The surface that the binder covered on the bacterial very short patch repair endonuclease comprised a helix near the N terminus, a group of aromatic side chains and a neighboring stretch of basic and polar residues. The binder was a 77-residue minibinder that laid two helices across this site. All structures and outcomes were computed, and none was confirmed by experiment.

Target sequence: MADKLTKAARSALMSRVKQRHTAPELLIRSLLHRAGFRFRLHSPKLPGRPDIIFPGRRKVVFVHGCFWHGHDCRRGKAPSSNKRFWQKKISGNRLRDEQTIGRLKELGWESFIVWECETKEAEIITGKLAQFLE

Starting binder sequence: NEELEKEMADLEDQLEDFKERLRLSKRLLRFVRQNPDYREQVEEYKELIRALKSEIRHTRREMRRLRRRMRRARRRQ

Predicted complex (target, then binder):
Amino acid sequence: MADKLTKAARSALMSRVKQRHTAPELLIRSLLHRAGFRFRLHSPKLPGRPDIIFPGRRKVVFVHGCFWHGHDCRRGKAPSSNKRFWQKKISGNRLRDEQTIGRLKELGWESFIVWECETKEAEIITGKLAQFLE
Amino acid sequence: NEELEKEMADLEDQLEDFKERLRLSKRLLRFVRQNPDYREQVEEYKELIRALKSEIRHTRREMRRLRRRMRRARRRQ
């Protein structure tokens, strides 16, 4: 708590800095579009601001950077320096991820996480997404 | 050599992500410095900026090391 901006401050900062879509996000959207799925990128105020939204299915997809969200893979390995700082930052992100998924579930939404490293295997991740969206 | 190229691509992706985060963090620091309500966060953003600069420098060093390894692998063929 002591190391967080207030909600109002964070919201104001993020609205003043145009949020960019990462290359992994753009790839996943392309794969979903080619697979015939319809989705939206602008949500009503859903917890966590999901990257991809399927309103009719009440399902959302998050595309997570492996380093920033602490995935158990090569890209998610601990940083080379400033280890205490990064551990605190990444642990905070992981806690927020868990809370967001829980809040979405309470609202009747199912969540799927695509890790950045999984985008390198397009056929595999497309199949997993298709199964999630059934 | 395929593994070396994959490792280089990973490092390039990481470098670009760190650079983009650094730009955002610098803008956020400017904002919190201008607003008395957020002065307590100034040191947090300064620390984040230092940590990102350190990771960028380290990533660039790793890319140089990898490039030398890739050159050696090509000469042996």

In the binder's first helix, Asp10 and Asp13 formed salt bridges with target Arg74 and Arg75, while Asp17, Phe18 and Arg21 gathered around target Trp68. In its second helix, Leu48 and Ala51 rested against target Phe85 and Trp86, and Ser54, Glu55 and His58 met the target loop bearing Ser80 and Ser81. Each step altered the best design so far, the incumbent, and was judged against it.

The first step made the change D37A in the binder's connecting loop, where Asp37 had no lasting contact with the target. The variant was predicted to perform better than the starting design and became the incumbent. Ala37 had no lasting contact either, so the interface did not explain the gain.

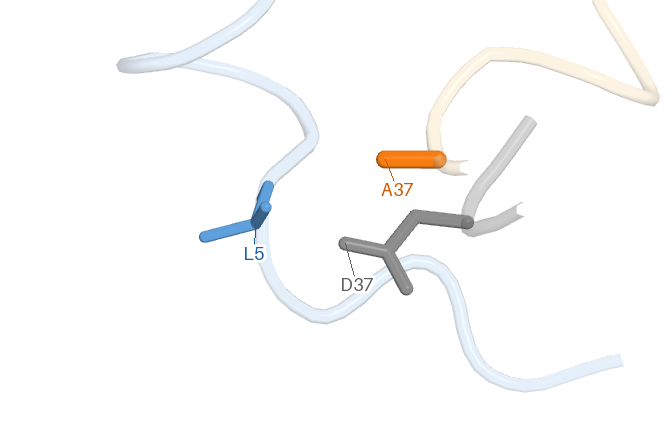
D37A beside target Leu5, with the old side chain in gray, the new one in orange and the target residue in blue. In every panel, a dashed line is a polar contact in that particular model; a bond that most other predictions lack is treated as absent in the text.

Step 2 combined R21M, F31L and L48I. Binder Arg21 had lain against target Trp68, Phe31 against target Leu13 and Arg16, and Leu48 against target Phe85 and Trp86. Predicted affinity was similar to that of the incumbent, which was retained. In a shifted pose, Met21 met target Phe67 and Trp68, Leu31 grazed target Val17, and Ile48 contacted target Lys89. Gains and losses may have offset one another, but the three effects could not be separated.

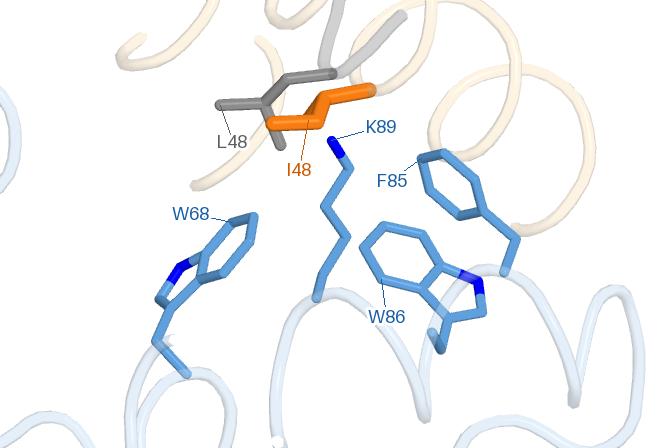
L48I with target Trp68, Phe85, Trp86 and Lys89.

Step 3 introduced E7R, E20F and R27Q along the binder's first helix. Glu7 had brushed target Arg74, Glu20 had formed a salt bridge with target Arg20, and Arg27 had just reached target Val17 and Lys18. The combination seemed to hurt predicted binding severely and was discarded. The variant could not be placed reliably on the target. Loss of the salt bridge was one possible cause, though this step isolated none of the changes.

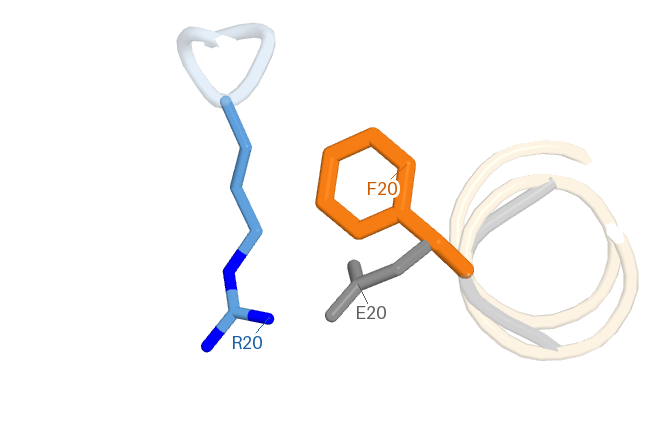
E20F near target Arg20, with the variant overlaid on the earlier design's pose.

Step 4 tested A51S, at a second-helix position where the binder's alanine sat against target Phe85 and Trp86. Introducing serine brought a large decline in predicted binding, and Ala51 stayed. No dependable model of the complex emerged. A methyl group suits a close fit against aromatic rings, whereas a hydroxyl would probably have had to shed water there without finding a good hydrogen-bond partner.

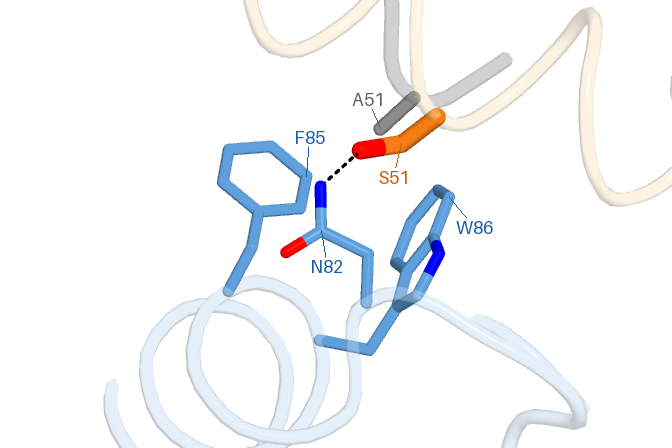
A51S with target Asn82, Phe85 and Trp86.

Step 5 applied R27Q alone to the binder arginine that lightly touched target Val17 and Lys18. According to the prediction, the change sharply decreased binding, and it was dropped. The bound arrangement was uncertain, and the slight original contacts did not explain so large an effect. The result suggested that R27Q could have been sufficient for the decline in step 3.

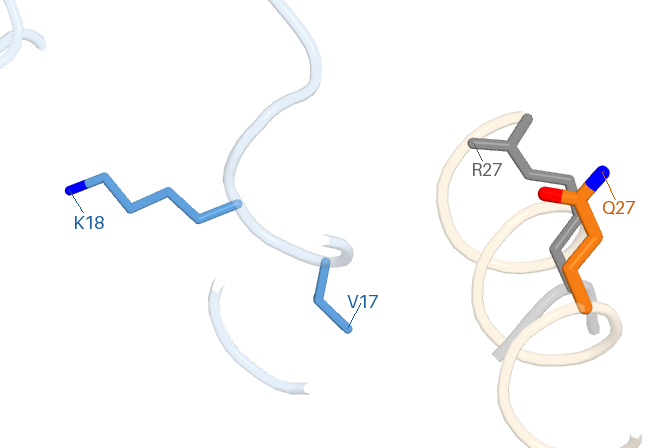
R27Q with target Val17 and Lys18.

Step 6 made the change L24N in the binder's first helix, where Leu24 had only marginal contact with target Val17. It was favorable for predicted binding and was carried forward. Asn24 remained just as marginal, but binder Arg27 gained a hydrogen bond to the backbone of target Arg16, and binder Tyr38 reached target Leu5. The benefit may therefore have been indirect, arising from a small adjustment against the target's N-terminal region.

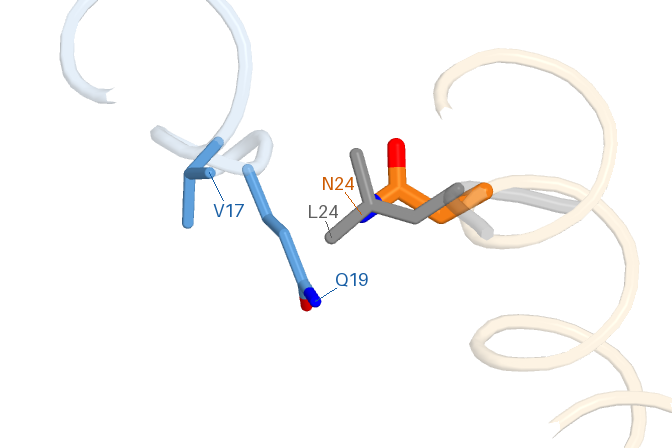
L24N with target Val17 and Gln19.

In step 7, F31E replaced a binder ring that lay against target Ala12, Leu13 and Arg16. The variant performed on par with the incumbent in the prediction and was not adopted. Glu31 formed a salt bridge with target Arg16, while the hydrogen bond from binder Arg27 to that residue's backbone disappeared and nearby contacts rearranged. A charge pair apparently substituted for nonpolar packing without net benefit.

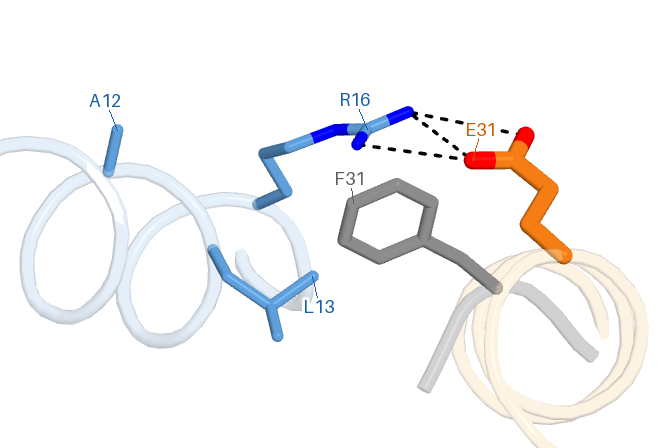
F31E with target Ala12, Leu13 and Arg16.

Step 8 tested D17M, removing a binder aspartate that was hydrogen-bonded to target Trp68. Predicted affinity was higher, and the variant became the incumbent. Met17 packed against both Phe67 and Trp68 of the target. Elsewhere, binder Arg27 and Glu55 gained hydrogen bonds to target Gln19 and Trp86, respectively, although some other contacts lapsed. A flexible, nonpolar side chain probably complemented the two aromatic rings better than a carboxylate had.

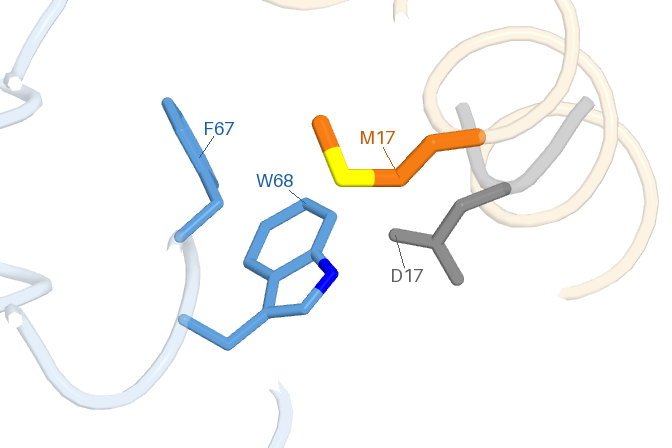
D17M with target Phe67 and Trp68.

Step 9 shortened binder Glu55 by one methylene group with E55D. The glutamate had rested on target Pro79 and Trp86 and formed hydrogen bonds with target Ser81, Asn82 and Trp86. The change appeared to hurt modelled binding greatly and was rejected. No trustworthy pose was obtained. Aspartate may have kept a charge close to the target while lacking the reach to make the bonds that compensated for it.

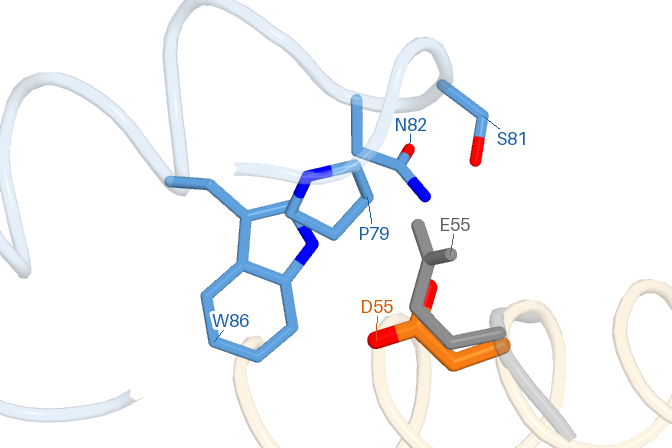
E55D with target Pro79, Ser81, Asn82 and Trp86, with the variant overlaid on the earlier design's pose.

Step 10 combined K6S, Q14R and E55A. Binder Lys6 and Gln14 had no consistent target contacts, whereas Glu55 held the network just described. Together the changes produced an improvement in predicted binding, and all three were kept. Ser6 formed a hydrogen bond with target Arg74. Arg14 lay against target Phe67 and bonded to the backbone of target Arg75 and Lys77, while Ala55 retained only the contact with target Pro79. No single change could be credited, but the glutamate's hydrogen bonds were evidently dispensable in this combination, perhaps because alanine left no unsatisfied charge and the first helix gained attachments.

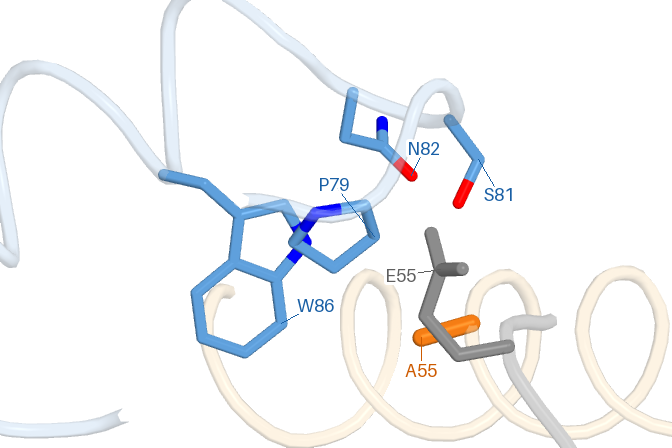
E55A with target Pro79, Ser81, Asn82 and Trp86.

Step 11 introduced L48N where the binder's leucine contacted target Phe85 and Trp86. In the model, this decreased binding substantially, so Leu48 was retained. Asn48 instead formed a hydrogen bond with target Lys89, which also paired with binder Glu44. Farther away, binder Asp10 lost its hold on target Arg75, and binder Arg14 no longer lay against target Phe67. The new polar contacts apparently could not replace a nonpolar side chain beside the aromatic patch.

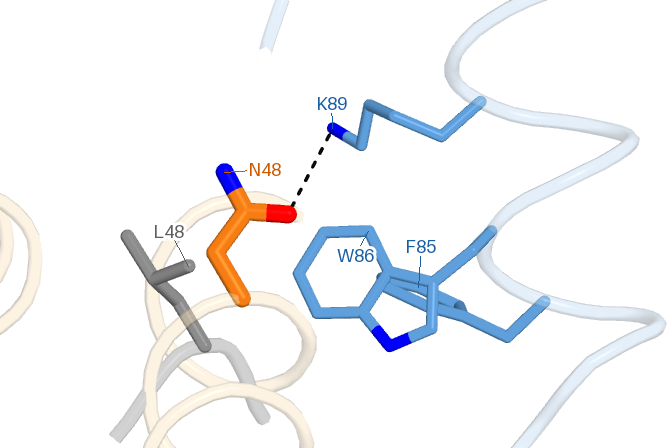
L48N with target Phe85, Trp86 and Lys89.

Step 12 examined E7R alone, reversing the charge of a binder residue that skimmed target Arg74. The change was neutral for predicted binding and was not carried forward. Arg7 touched the same residue just as lightly. Two positive charges might have repelled each other, but these flexible side chains probably had room to keep their charged ends apart.

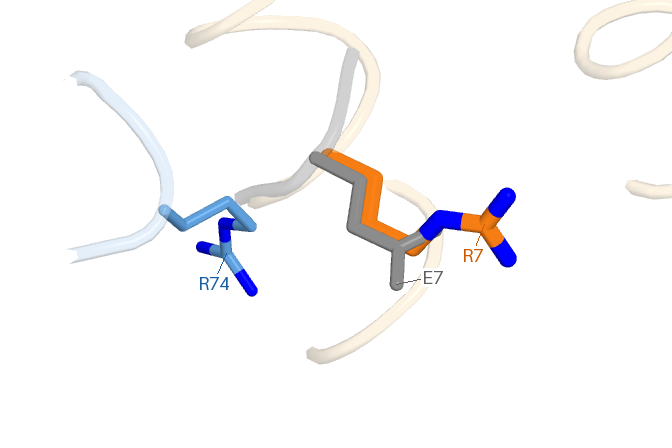
E7R with target Arg74.

Step 13 tested E47I in the binder's second helix, where Glu47 leaned on target Phe85. The variant was predicted to perform about as well as the incumbent, which remained in place. Ile47 contacted the same ring and gained no further partner, suggesting that the nonpolar stem of glutamate already provided what packing this position allowed.

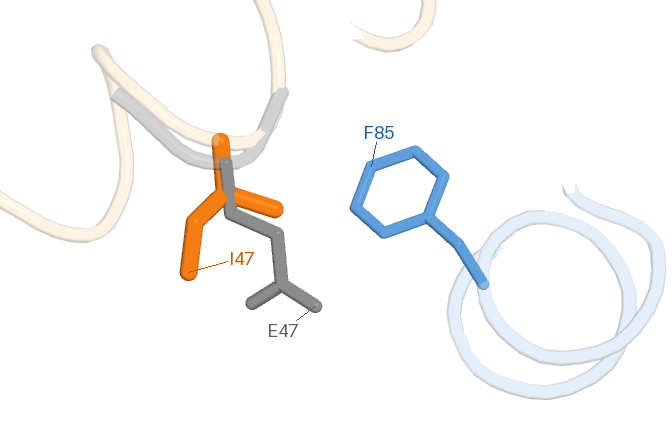
E47I with target Phe85.

Step 14 combined R14I, R27K and A55I. Binder Arg14 had engaged target Phe67 and the backbone of Arg75 and Lys77, binder Arg27 had grazed target Arg16, and binder Ala55 had sat against target Pro79. Computed affinity was far lower, and the set was discarded. The variant had no reliable bound position. Isoleucine could not have made the side-chain hydrogen bonds of Arg14, and its branching may have crowded the target loop at position 55, but the individual effects were unresolved.

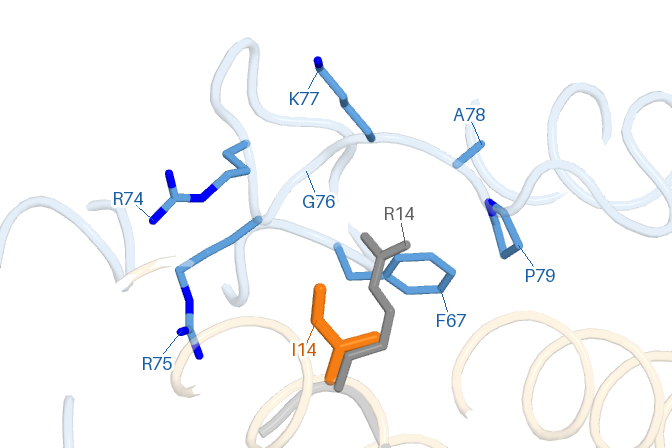
R14I with target Phe67 and Arg74 through Pro79, with the variant overlaid on the earlier design's pose.

In step 15, R27Y replaced the binder arginine that still made glancing contact with target Arg16. The change seemed to do little to predicted binding, and the incumbent stood. Tyr27 settled against target Leu13. Arginine was thus not essential here in this background. Ring packing may have offered compensation that glutamine could not, although the binder had also changed since step 5.

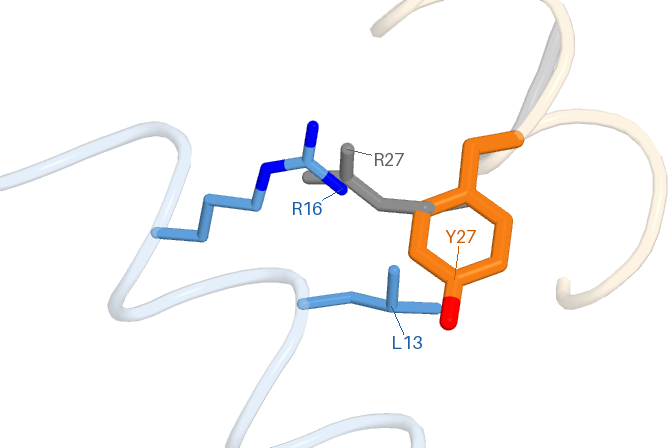
R27Y with target Leu13 and Arg16, with the earlier binder overlaid on the new pose.

Step 16 made the change D10Y, removing a binder aspartate that formed salt bridges with target Arg74 and Arg75. Introducing tyrosine gave no appreciable shift in predicted binding, so Asp10 stayed. Tyr10 lay against both arginines, and binder Glu7 took up a salt bridge with target Arg74, while binder Ser6 and Arg14 each lost a hydrogen bond. Aromatic rings associate well with arginine, and this packing, together with the new charge pair, probably balanced the losses.

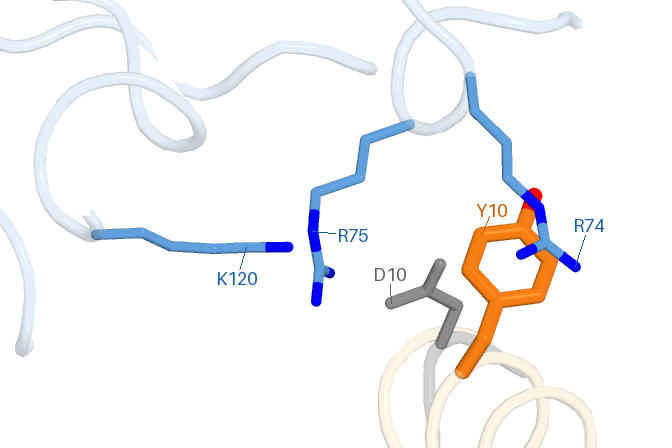
D10Y with target Arg74, Arg75 and Lys120.

Step 17 introduced H58E in the binder's second helix, where His58 formed a hydrogen bond with target Ser80. According to the model, the change increased binding, and the variant became the incumbent. Glu58 packed against target Pro79 and Ser80 and bonded to both the backbone and the side chains of target Ser80 and Ser81. Binder Ser54 lost a hydrogen bond to target Asn82. A carboxylate can accept bonds from backbone amides and hydroxyls at once, which likely suited this loop.

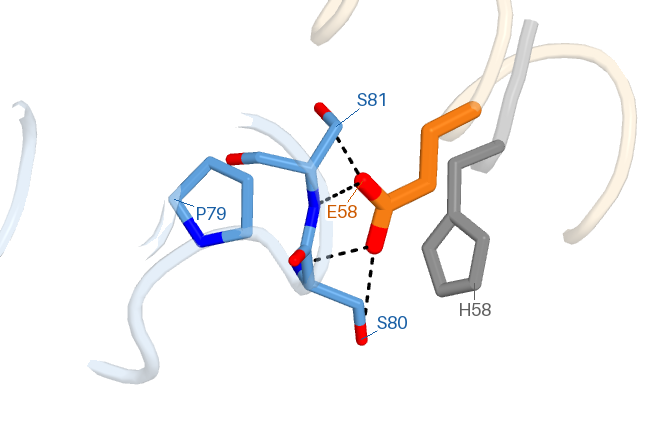
H58E with target Pro79, Ser80 and Ser81.

Step 18 tested Q41N, shortening a binder glutamine that had no persistent target contact in the incumbent. The change was neutral for computed binding and was not kept. Asn41 likewise found no steady partner, consistent with a peripheral position, and a new contact between binder Phe31 and target Ala9 brought no evident benefit.

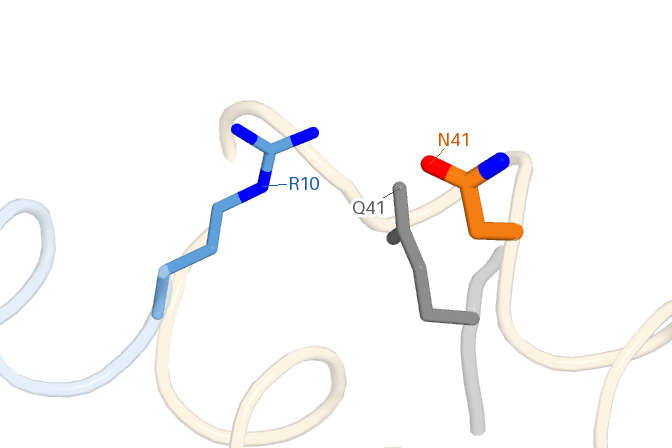
Q41N near target Arg10.

The best design overall came from step 17 and carried K6S, Q14R, D17M, L24N, D37A, E55A and H58E. It was predicted to bind far better than the starting design, and its interface was modelled with confidence.

Final binder sequence: NEELESEMADLEDRLEMFKERLRNSKRLLRFVRQNPAYREQVEEYKELIRALKSAIRETRREMRRLRRRMRRARRRQ

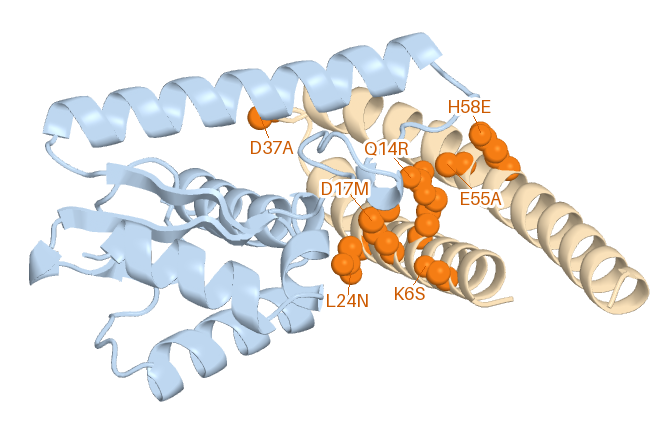
The whole final complex, with the target in pale blue, the binder in pale orange and the side chains that differ from the start as orange spheres.

Overall, the predictions favored a binder with a nonpolar center flanked by polar attachments. Target Phe67 and Trp68 were better served by methionine than by aspartate at binder position 17, alongside binder Phe18 and Arg21. Target Phe85 and Trp86 called for a hydrophobic side chain at binder position 48 and a small nonpolar one at 51, with binder Leu52 adjoining. The target loop from Pro79 to Ser81 favored glutamate at binder position 58. Alanine at 55, a backbone-bonding arginine at 14 and serine at 6 were favored as a group. Acidic binder residues faced target Arg20, Arg74 and Arg75, although tyrosine did about as well at position 10. Binder Asn24 and Ala37 were also preferred despite having little or no direct contact, while positions 7, 31, 41 and 47 tolerated the single changes tried.

The predictions argued against polar replacements at binder positions 48 and 51, aspartate at 55, glutamine at 27, and the combination of isoleucines at 14 and 55 with lysine at 27. Even the added hydroxyl of A51S and the missing methylene of E55D were computed to be very costly, so close chemical resemblance was no safeguard beside the target's Trp86.